Interviewer: The target is a WYL domain-containing protein from Phenylobacterium: MDIERLSPLSRDLLRQALPDGRLVNVLYRGGSRVETGFERERRCFALGERGWLSFAGWEGAPADGEECLSKWELTRAAQVLLAEGLAQA

The starting nanobody, numbered sequentially along its chain, is: QVQLQESGGGSVQPGGSLTLSCAASGYTSSIKIMGWFRQAPGKENEGVAAIHIRGGSTTYADSVKGRFTISRDNAKDTVYLRMNSLKPEDTAIYYCASYDYDEASDSAGMYWGQGTQVTVSS

Designer: All structures and binding effects here are model predictions, and experiments could show something different.

Interviewer: Does His52Met make the nanobody bind the target better?

Designer: Yes, predicted binding rises sharply, and this becomes the working design. In CDR2, histidine only grazes the target's Phe45, whereas methionine packs against it. A flexible, nonpolar chain probably suits that aromatic ring better. The binder's framework also gains contacts: Phe37 with target Pro62, and Asn45 with target Ala61 and Glu66.

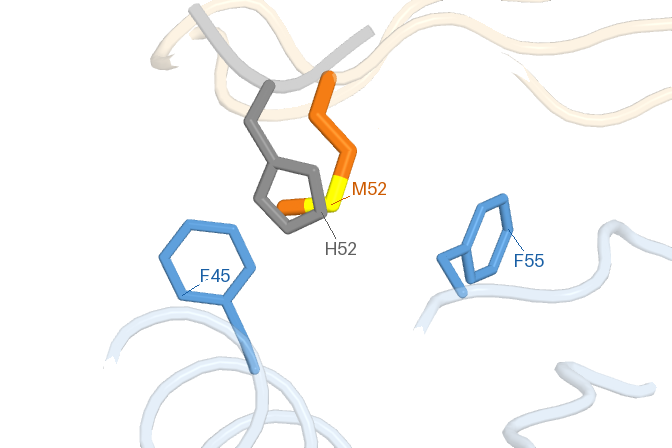
His52Met near target Phe45 and Phe55, with the old side chain gray, the new one orange and target residues blue. Throughout, dashed lines are the polar contacts of just the one model drawn; a bond that most other predictions lack is treated as absent in the text.

Interviewer: Hypothetically, would Tyr99Trp+Ala108Asp make binding worse or better?

Designer: Better, by the prediction, so both CDR3 substitutions join the working design. Tyrosine covers the target's Phe38 and Glu41, and the larger tryptophan extends along that helix to Arg42 and Phe45. Asp108 keeps alanine's backbone hydrogen bond to target Arg33 and adds salt bridges to Arg33 and Arg42. Either change could help, and this mutant cannot separate them.

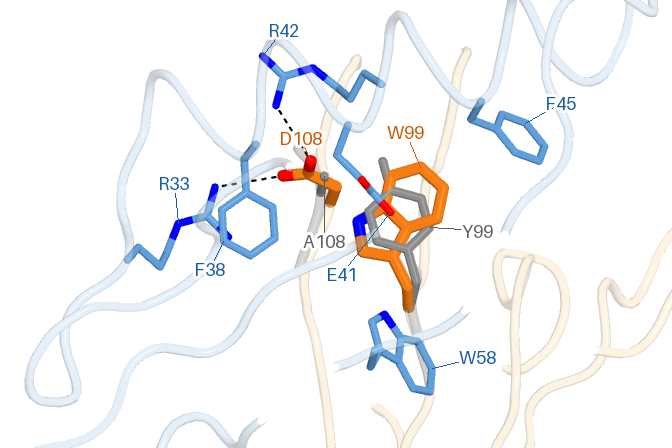
Tyr99Trp+Ala108Asp with target Arg33, Phe38, Glu41, Arg42 and Phe45.

Interviewer: What would you expect from Ser98Gly+Asp106Thr?

Designer: Expect much weaker binding. In CDR3, Ser98's light touch on target Trp58 disappears, as does Asp106's salt bridge to target Arg42. Neither replacement makes a steady contact. Glycine might loosen the loop, but I can't assign the loss to one substitution.

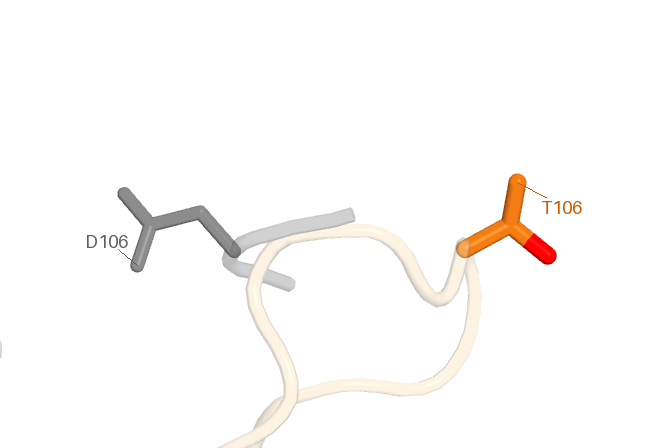
Asp106Thr, with the old binder overlaid on the new pose and no target residue close enough to draw.

Interviewer: Tell me if Lys32Arg compromises binding.

Designer: No, predicted binding is intact, though no better, so lysine stays. Both CDR1 side chains lie against the target's Phe45, and either long, positively charged residue seems able to supply that packing.

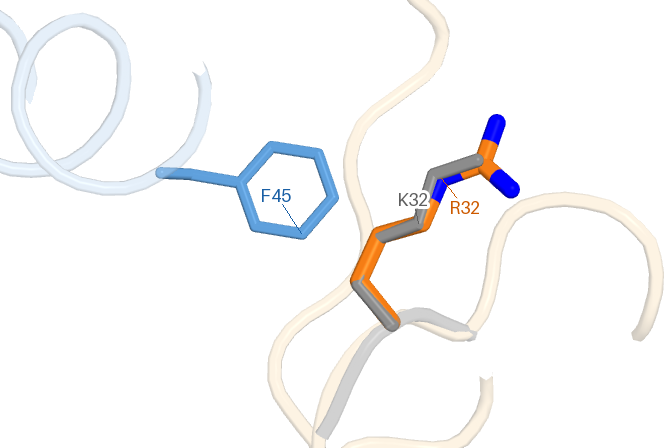
Lys32Arg beside target Phe45.

Interviewer: Does Asp106His improve binding?

Designer: No, computed binding stays about the same, and aspartate remains. Histidine gives up the salt bridge to target Arg42 and merely brushes it. That suggests the bridge adds little, perhaps because the binder's Asp108 already pairs with this arginine.

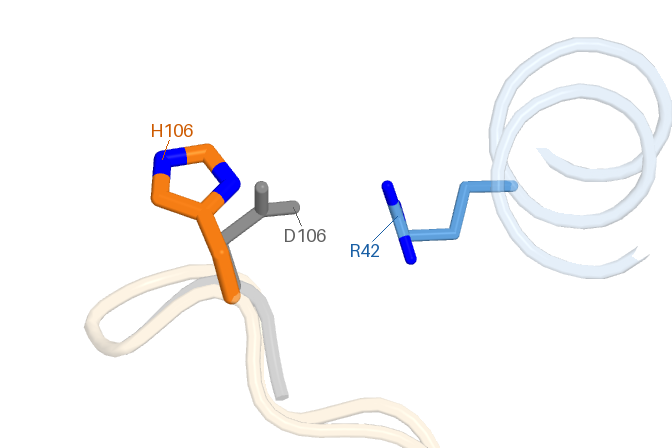
Asp106His beside target Arg42.

Interviewer: Would Gly35Arg make the binder worse or better?

Designer: Worse, in the prediction. This CDR1 glycine hardly reaches the target's Trp58, while arginine packs on it. The added contact probably fails to repay the cost of fitting a large, charged side chain into a nonpolar spot.

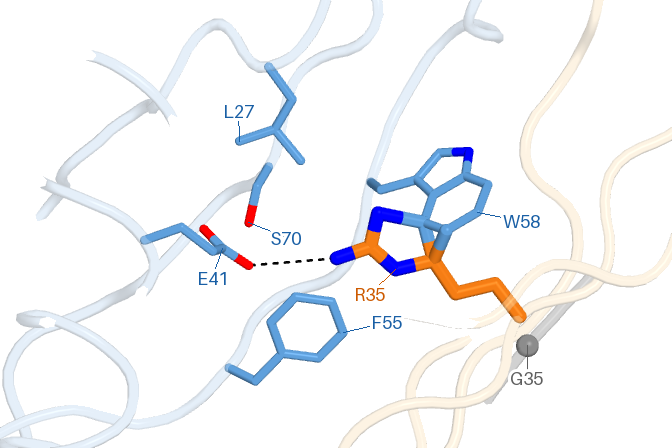
Gly35Arg with target Leu27, Glu41, Phe55 and Trp58.

Interviewer: What should I expect if Ile33Trp is applied?

Designer: Expect a large drop in binding. Ile33, in CDR1, nestles against the target's Phe55, Trp58 and Trp72. With tryptophan there is no reliable bound arrangement, so I can't describe new contacts. The double ring is plausibly too bulky for that aromatic cluster.

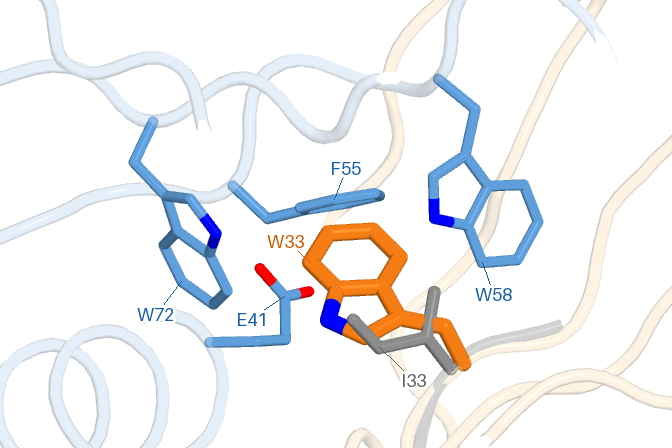
Ile33Trp overlaid on the earlier design's pose, with target Phe55, Trp58 and Trp72.

Interviewer: Tell me whether Asp106Ser+Asp108Gly compromises binding.

Designer: Yes, predicted binding is badly compromised. Ser106 has no lasting contact, and Gly108 retains only the backbone hydrogen bond to target Arg33. All the pair's salt bridges to target Arg33 and Arg42 vanish, along with packing on Phe38 and Arg42. Leaving both arginines without these acidic partners is a likely cause.

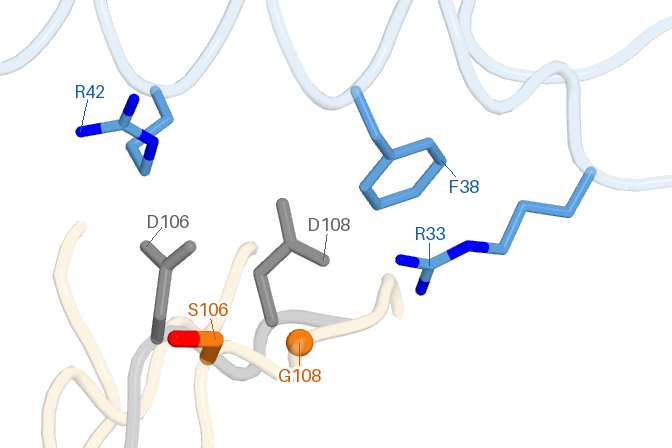
Asp106Ser+Asp108Gly with target Arg33, Phe38 and Arg42.

Interviewer: Does Asp108Glu make it bind better?

Designer: No, it is predicted to bind worse. Glutamate preserves the packing, the backbone hydrogen bond and the salt bridge to target Arg42, but loses the bridge to Arg33. The charge is unchanged, so aspartate's shorter reach seems to place it better between the two arginines.

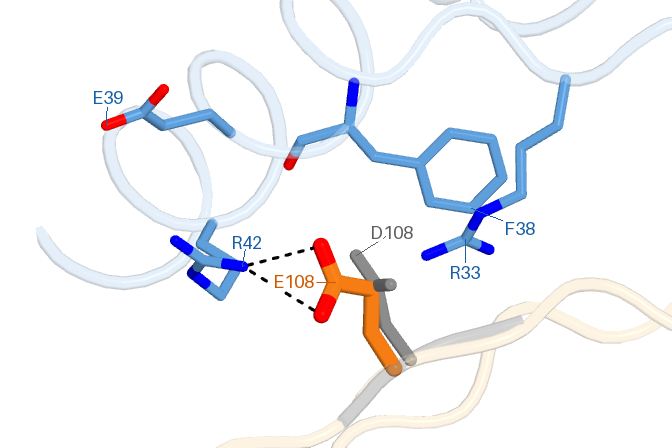
Asp108Glu with target Arg33, Phe38 and Arg42.

Interviewer: Hypothetically, is Tyr101Gln worse or better for binding?

Designer: Worse, as modelled. The CDR3 tyrosine rests on the target's Arg42 and Phe45, and glutamine scarcely meets either. The salt bridge from binder Asp106 to Arg42 also goes. A broad ring probably covers this stretch of helix better than a slender amide.

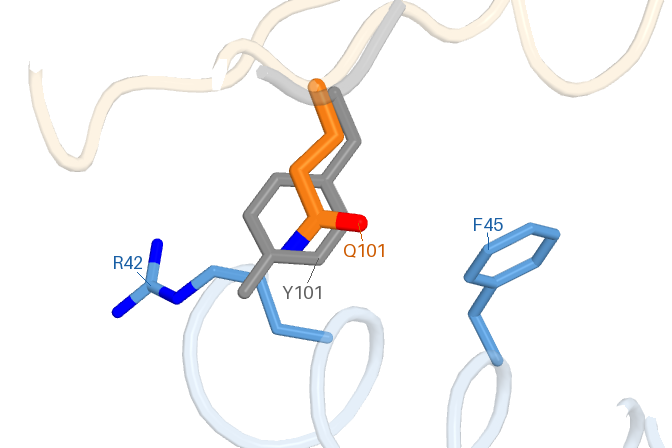
Tyr101Gln with target Arg42 and Phe45.

Interviewer: What would you expect with Ala97Ser+Asp108Ile?

Designer: Much weaker binding, most likely. In CDR3, serine keeps little of alanine's packing on target Trp58. Isoleucine lies along target Phe38, Glu41, Arg42 and Phe45, but gives up aspartate's salt bridges and backbone hydrogen bond. Binder Lys32 and Met52 also leave Phe45. The new packing apparently can't offset these losses, though neither substitution can be blamed alone.

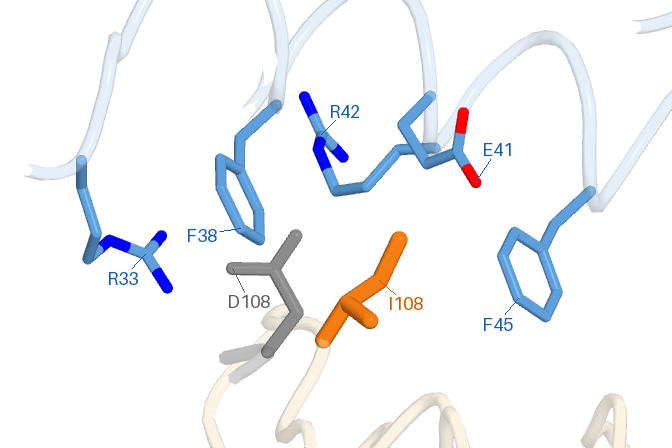
Asp108Ile with target Arg33, Phe38, Glu41, Arg42 and Phe45.

Interviewer: Tell me if Asp106Arg harms binding.

Designer: No, predicted binding is about unchanged, and the working design keeps aspartate. Arginine loses the salt bridge and only skims target Arg42. Tolerance of a charge reversal reinforces the idea that this bridge is dispensable.

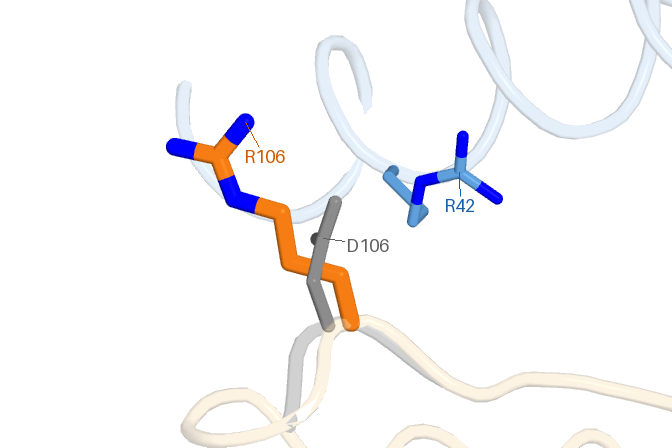
Asp106Arg beside target Arg42.

Interviewer: Does Met52Glu strengthen binding?

Designer: No, modelled binding falls. Methionine now packs on both Phe45 and Phe55 of the target. Glutamate holds on to Phe55 and hydrogen bonds to its backbone, but loses Phe45. As with the original histidine, a polar side chain seems a poorer match for these rings.

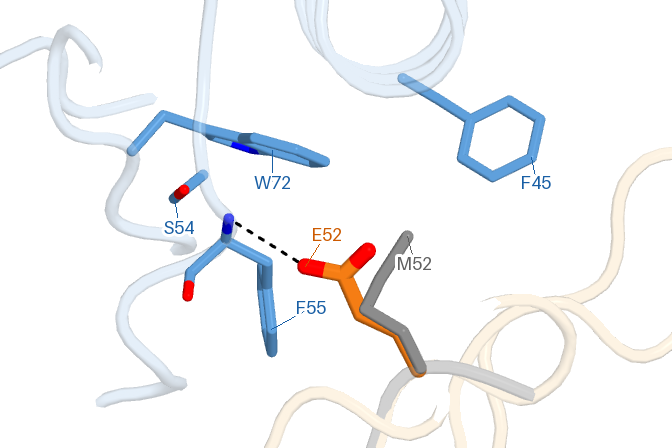
Met52Glu with target Phe45, Phe55 and Trp72.

Interviewer: Would Tyr101Asp leave binding worse or better?

Designer: Far worse, the prediction says. Aspartate still touches target Arg42, but forms no salt bridge and loses tyrosine's contact with Phe45. Binder Asp106 loses its bridge too. Together with the glutamine mutant, this suggests the ring matters more here than an opposite charge near the arginine.

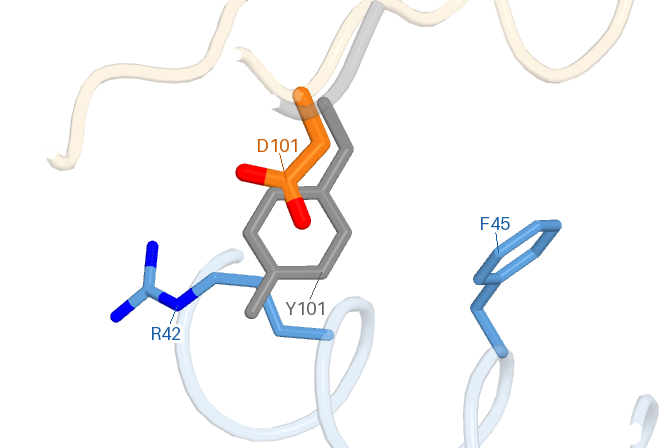
Tyr101Asp with target Arg42 and Phe45.

Interviewer: What do you expect from Ala50Leu?

Designer: Expect much weaker binding. This CDR2 alanine sits against the target's Phe55, and leucine reaches on to Gly57 and Trp58. However, binder Met52 loses Phe55, and binder Glu44 comes near the like-charged target Glu59. I infer that the extra bulk shifts an already snug fit.

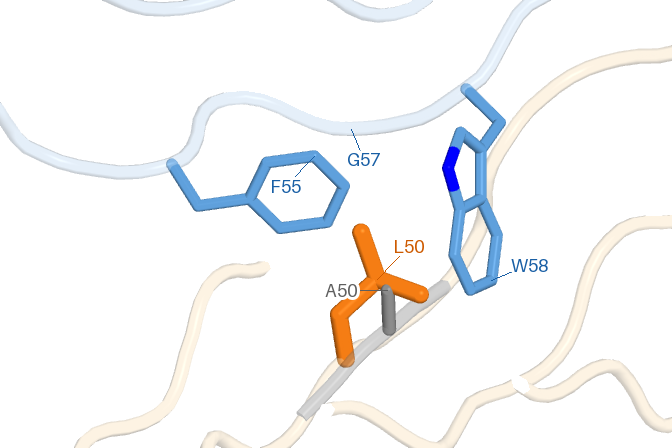
Ala50Leu with target Phe55, Gly57 and Trp58.

Interviewer: Tell me if Gly35Ala compromises binding.

Designer: No, computed binding holds roughly level, so glycine stays. The added methyl packs on target Trp58, which glycine only grazes, while binder Asp108 loses its backbone hydrogen bond to target Arg33. There appears to be room for alanine, unlike arginine, but no net benefit.

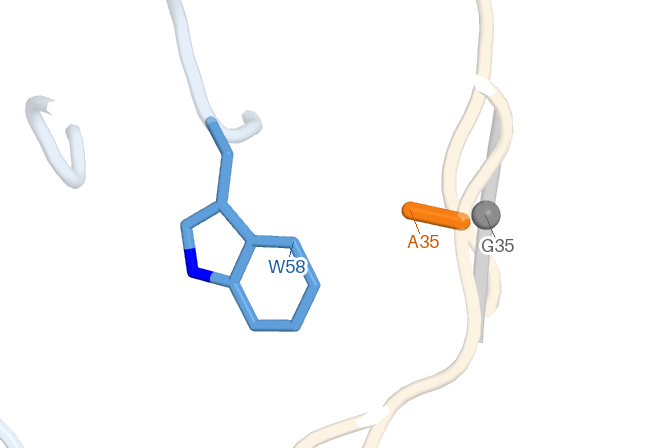
Gly35Ala beside target Trp58.

Interviewer: Does Ala97Leu make it bind better?

Designer: Yes, predicted binding goes up, and leucine enters the working design. It keeps alanine's contact with target Trp58 and extends to Pro62. Binder Ala50 also gains Trp58, and binder Met110 gains target Leu27. The larger nonpolar side chain probably fills space that alanine leaves empty.

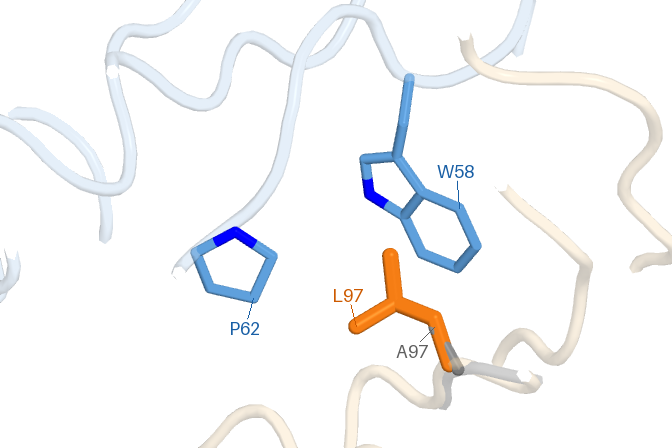
Ala97Leu with target Trp58 and Pro62.

Interviewer: Hypothetically, would Thr59Ile+Tyr101Asp be worse or better?

Designer: Predicted to be far worse, with no trustworthy bound structure. In CDR2, Thr59 packs on target Phe55 and Ala56 and hydrogen bonds to Ala56's backbone, and isoleucine has no hydroxyl to offer. But Tyr101Asp, which removes the ring from target Arg42 and Phe45, is already very damaging alone, so isoleucine's effect is unknown.

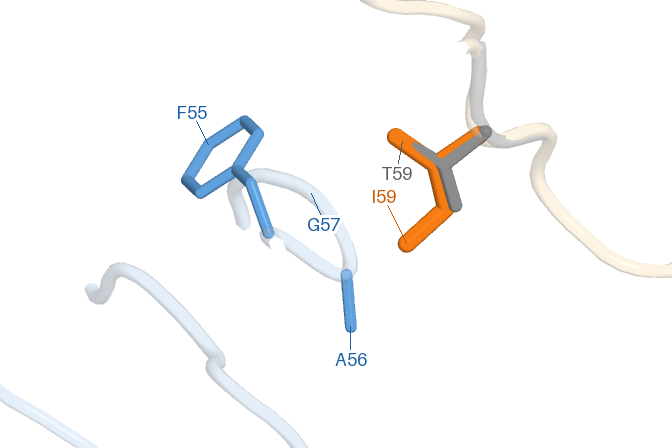
Thr59Ile overlaid on the earlier design's pose, with target Phe55, Ala56 and Gly57.

Interviewer: What would you expect from Asp108Gly alone?

Designer: Expect weaker binding. The backbone hydrogen bond to target Arg33 survives, but both salt bridges and the packing on Phe38 and Arg42 go. This isolates a contribution from the aspartate side chain. The drop is smaller than with Asp106Ser added, although that mutant comes from an earlier working design.

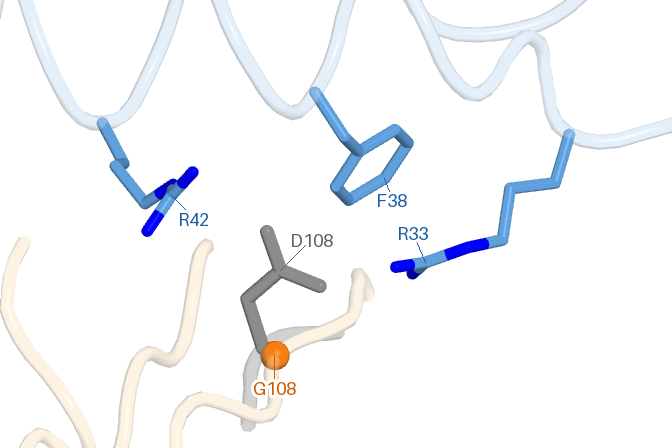
Asp108Gly with target Arg33, Phe38 and Arg42.

Interviewer: Which design comes out best overall?

Designer: The one carrying His52Met+Ala97Leu+Tyr99Trp+Ala108Asp, which has a confidently modelled interface and is predicted to bind far better than the start.

Its sequence is: QVQLQESGGGSVQPGGSLTLSCAASGYTSSIKIMGWFRQAPGKENEGVAAIMIRGGSTTYADSVKGRFTISRDNAKDTVYLRMNSLKPEDTAIYYCLSWDYDEASDSDGMYWGQGTQVTVSS

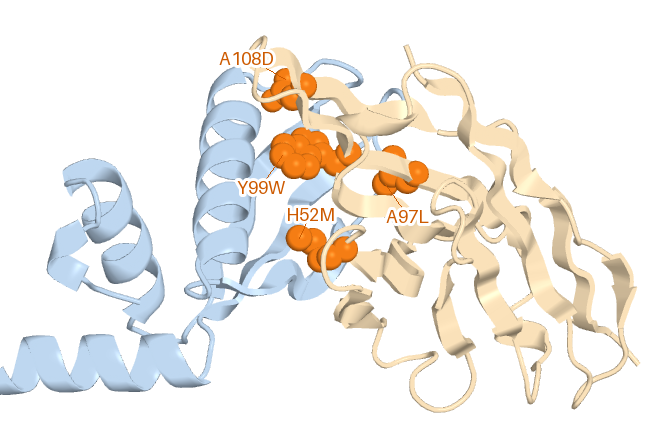
The final complex, with the target pale blue, the binder pale orange and side chains that differ from the start as orange spheres.

Interviewer: What does this target want from a binder?

Designer: The predictions favor nonpolar side chains sized to fit the target's aromatic surface. On the binder, that means methionine at 52 against target Phe45 and Phe55, isoleucine at 33 among Phe55, Trp58 and Trp72, and leucine at 97 against Trp58 and Pro62. Binder Trp99 and Tyr101 cover the helix around target Arg42 and Phe45, although the tryptophan's own benefit is never isolated.

They also favor aspartate at binder position 108, where it bridges target Arg33 and Arg42. Position 106 is more forgiving, accepting histidine or arginine, and position 32 takes lysine or arginine.

Keep binder positions 35 and 50 small. Avoid tryptophan at 33, glutamate at 52, trading the ring at 101 for a small polar group, and lengthening or removing the acid at 108. Added contacts seem to help only when they leave the neighboring fit intact.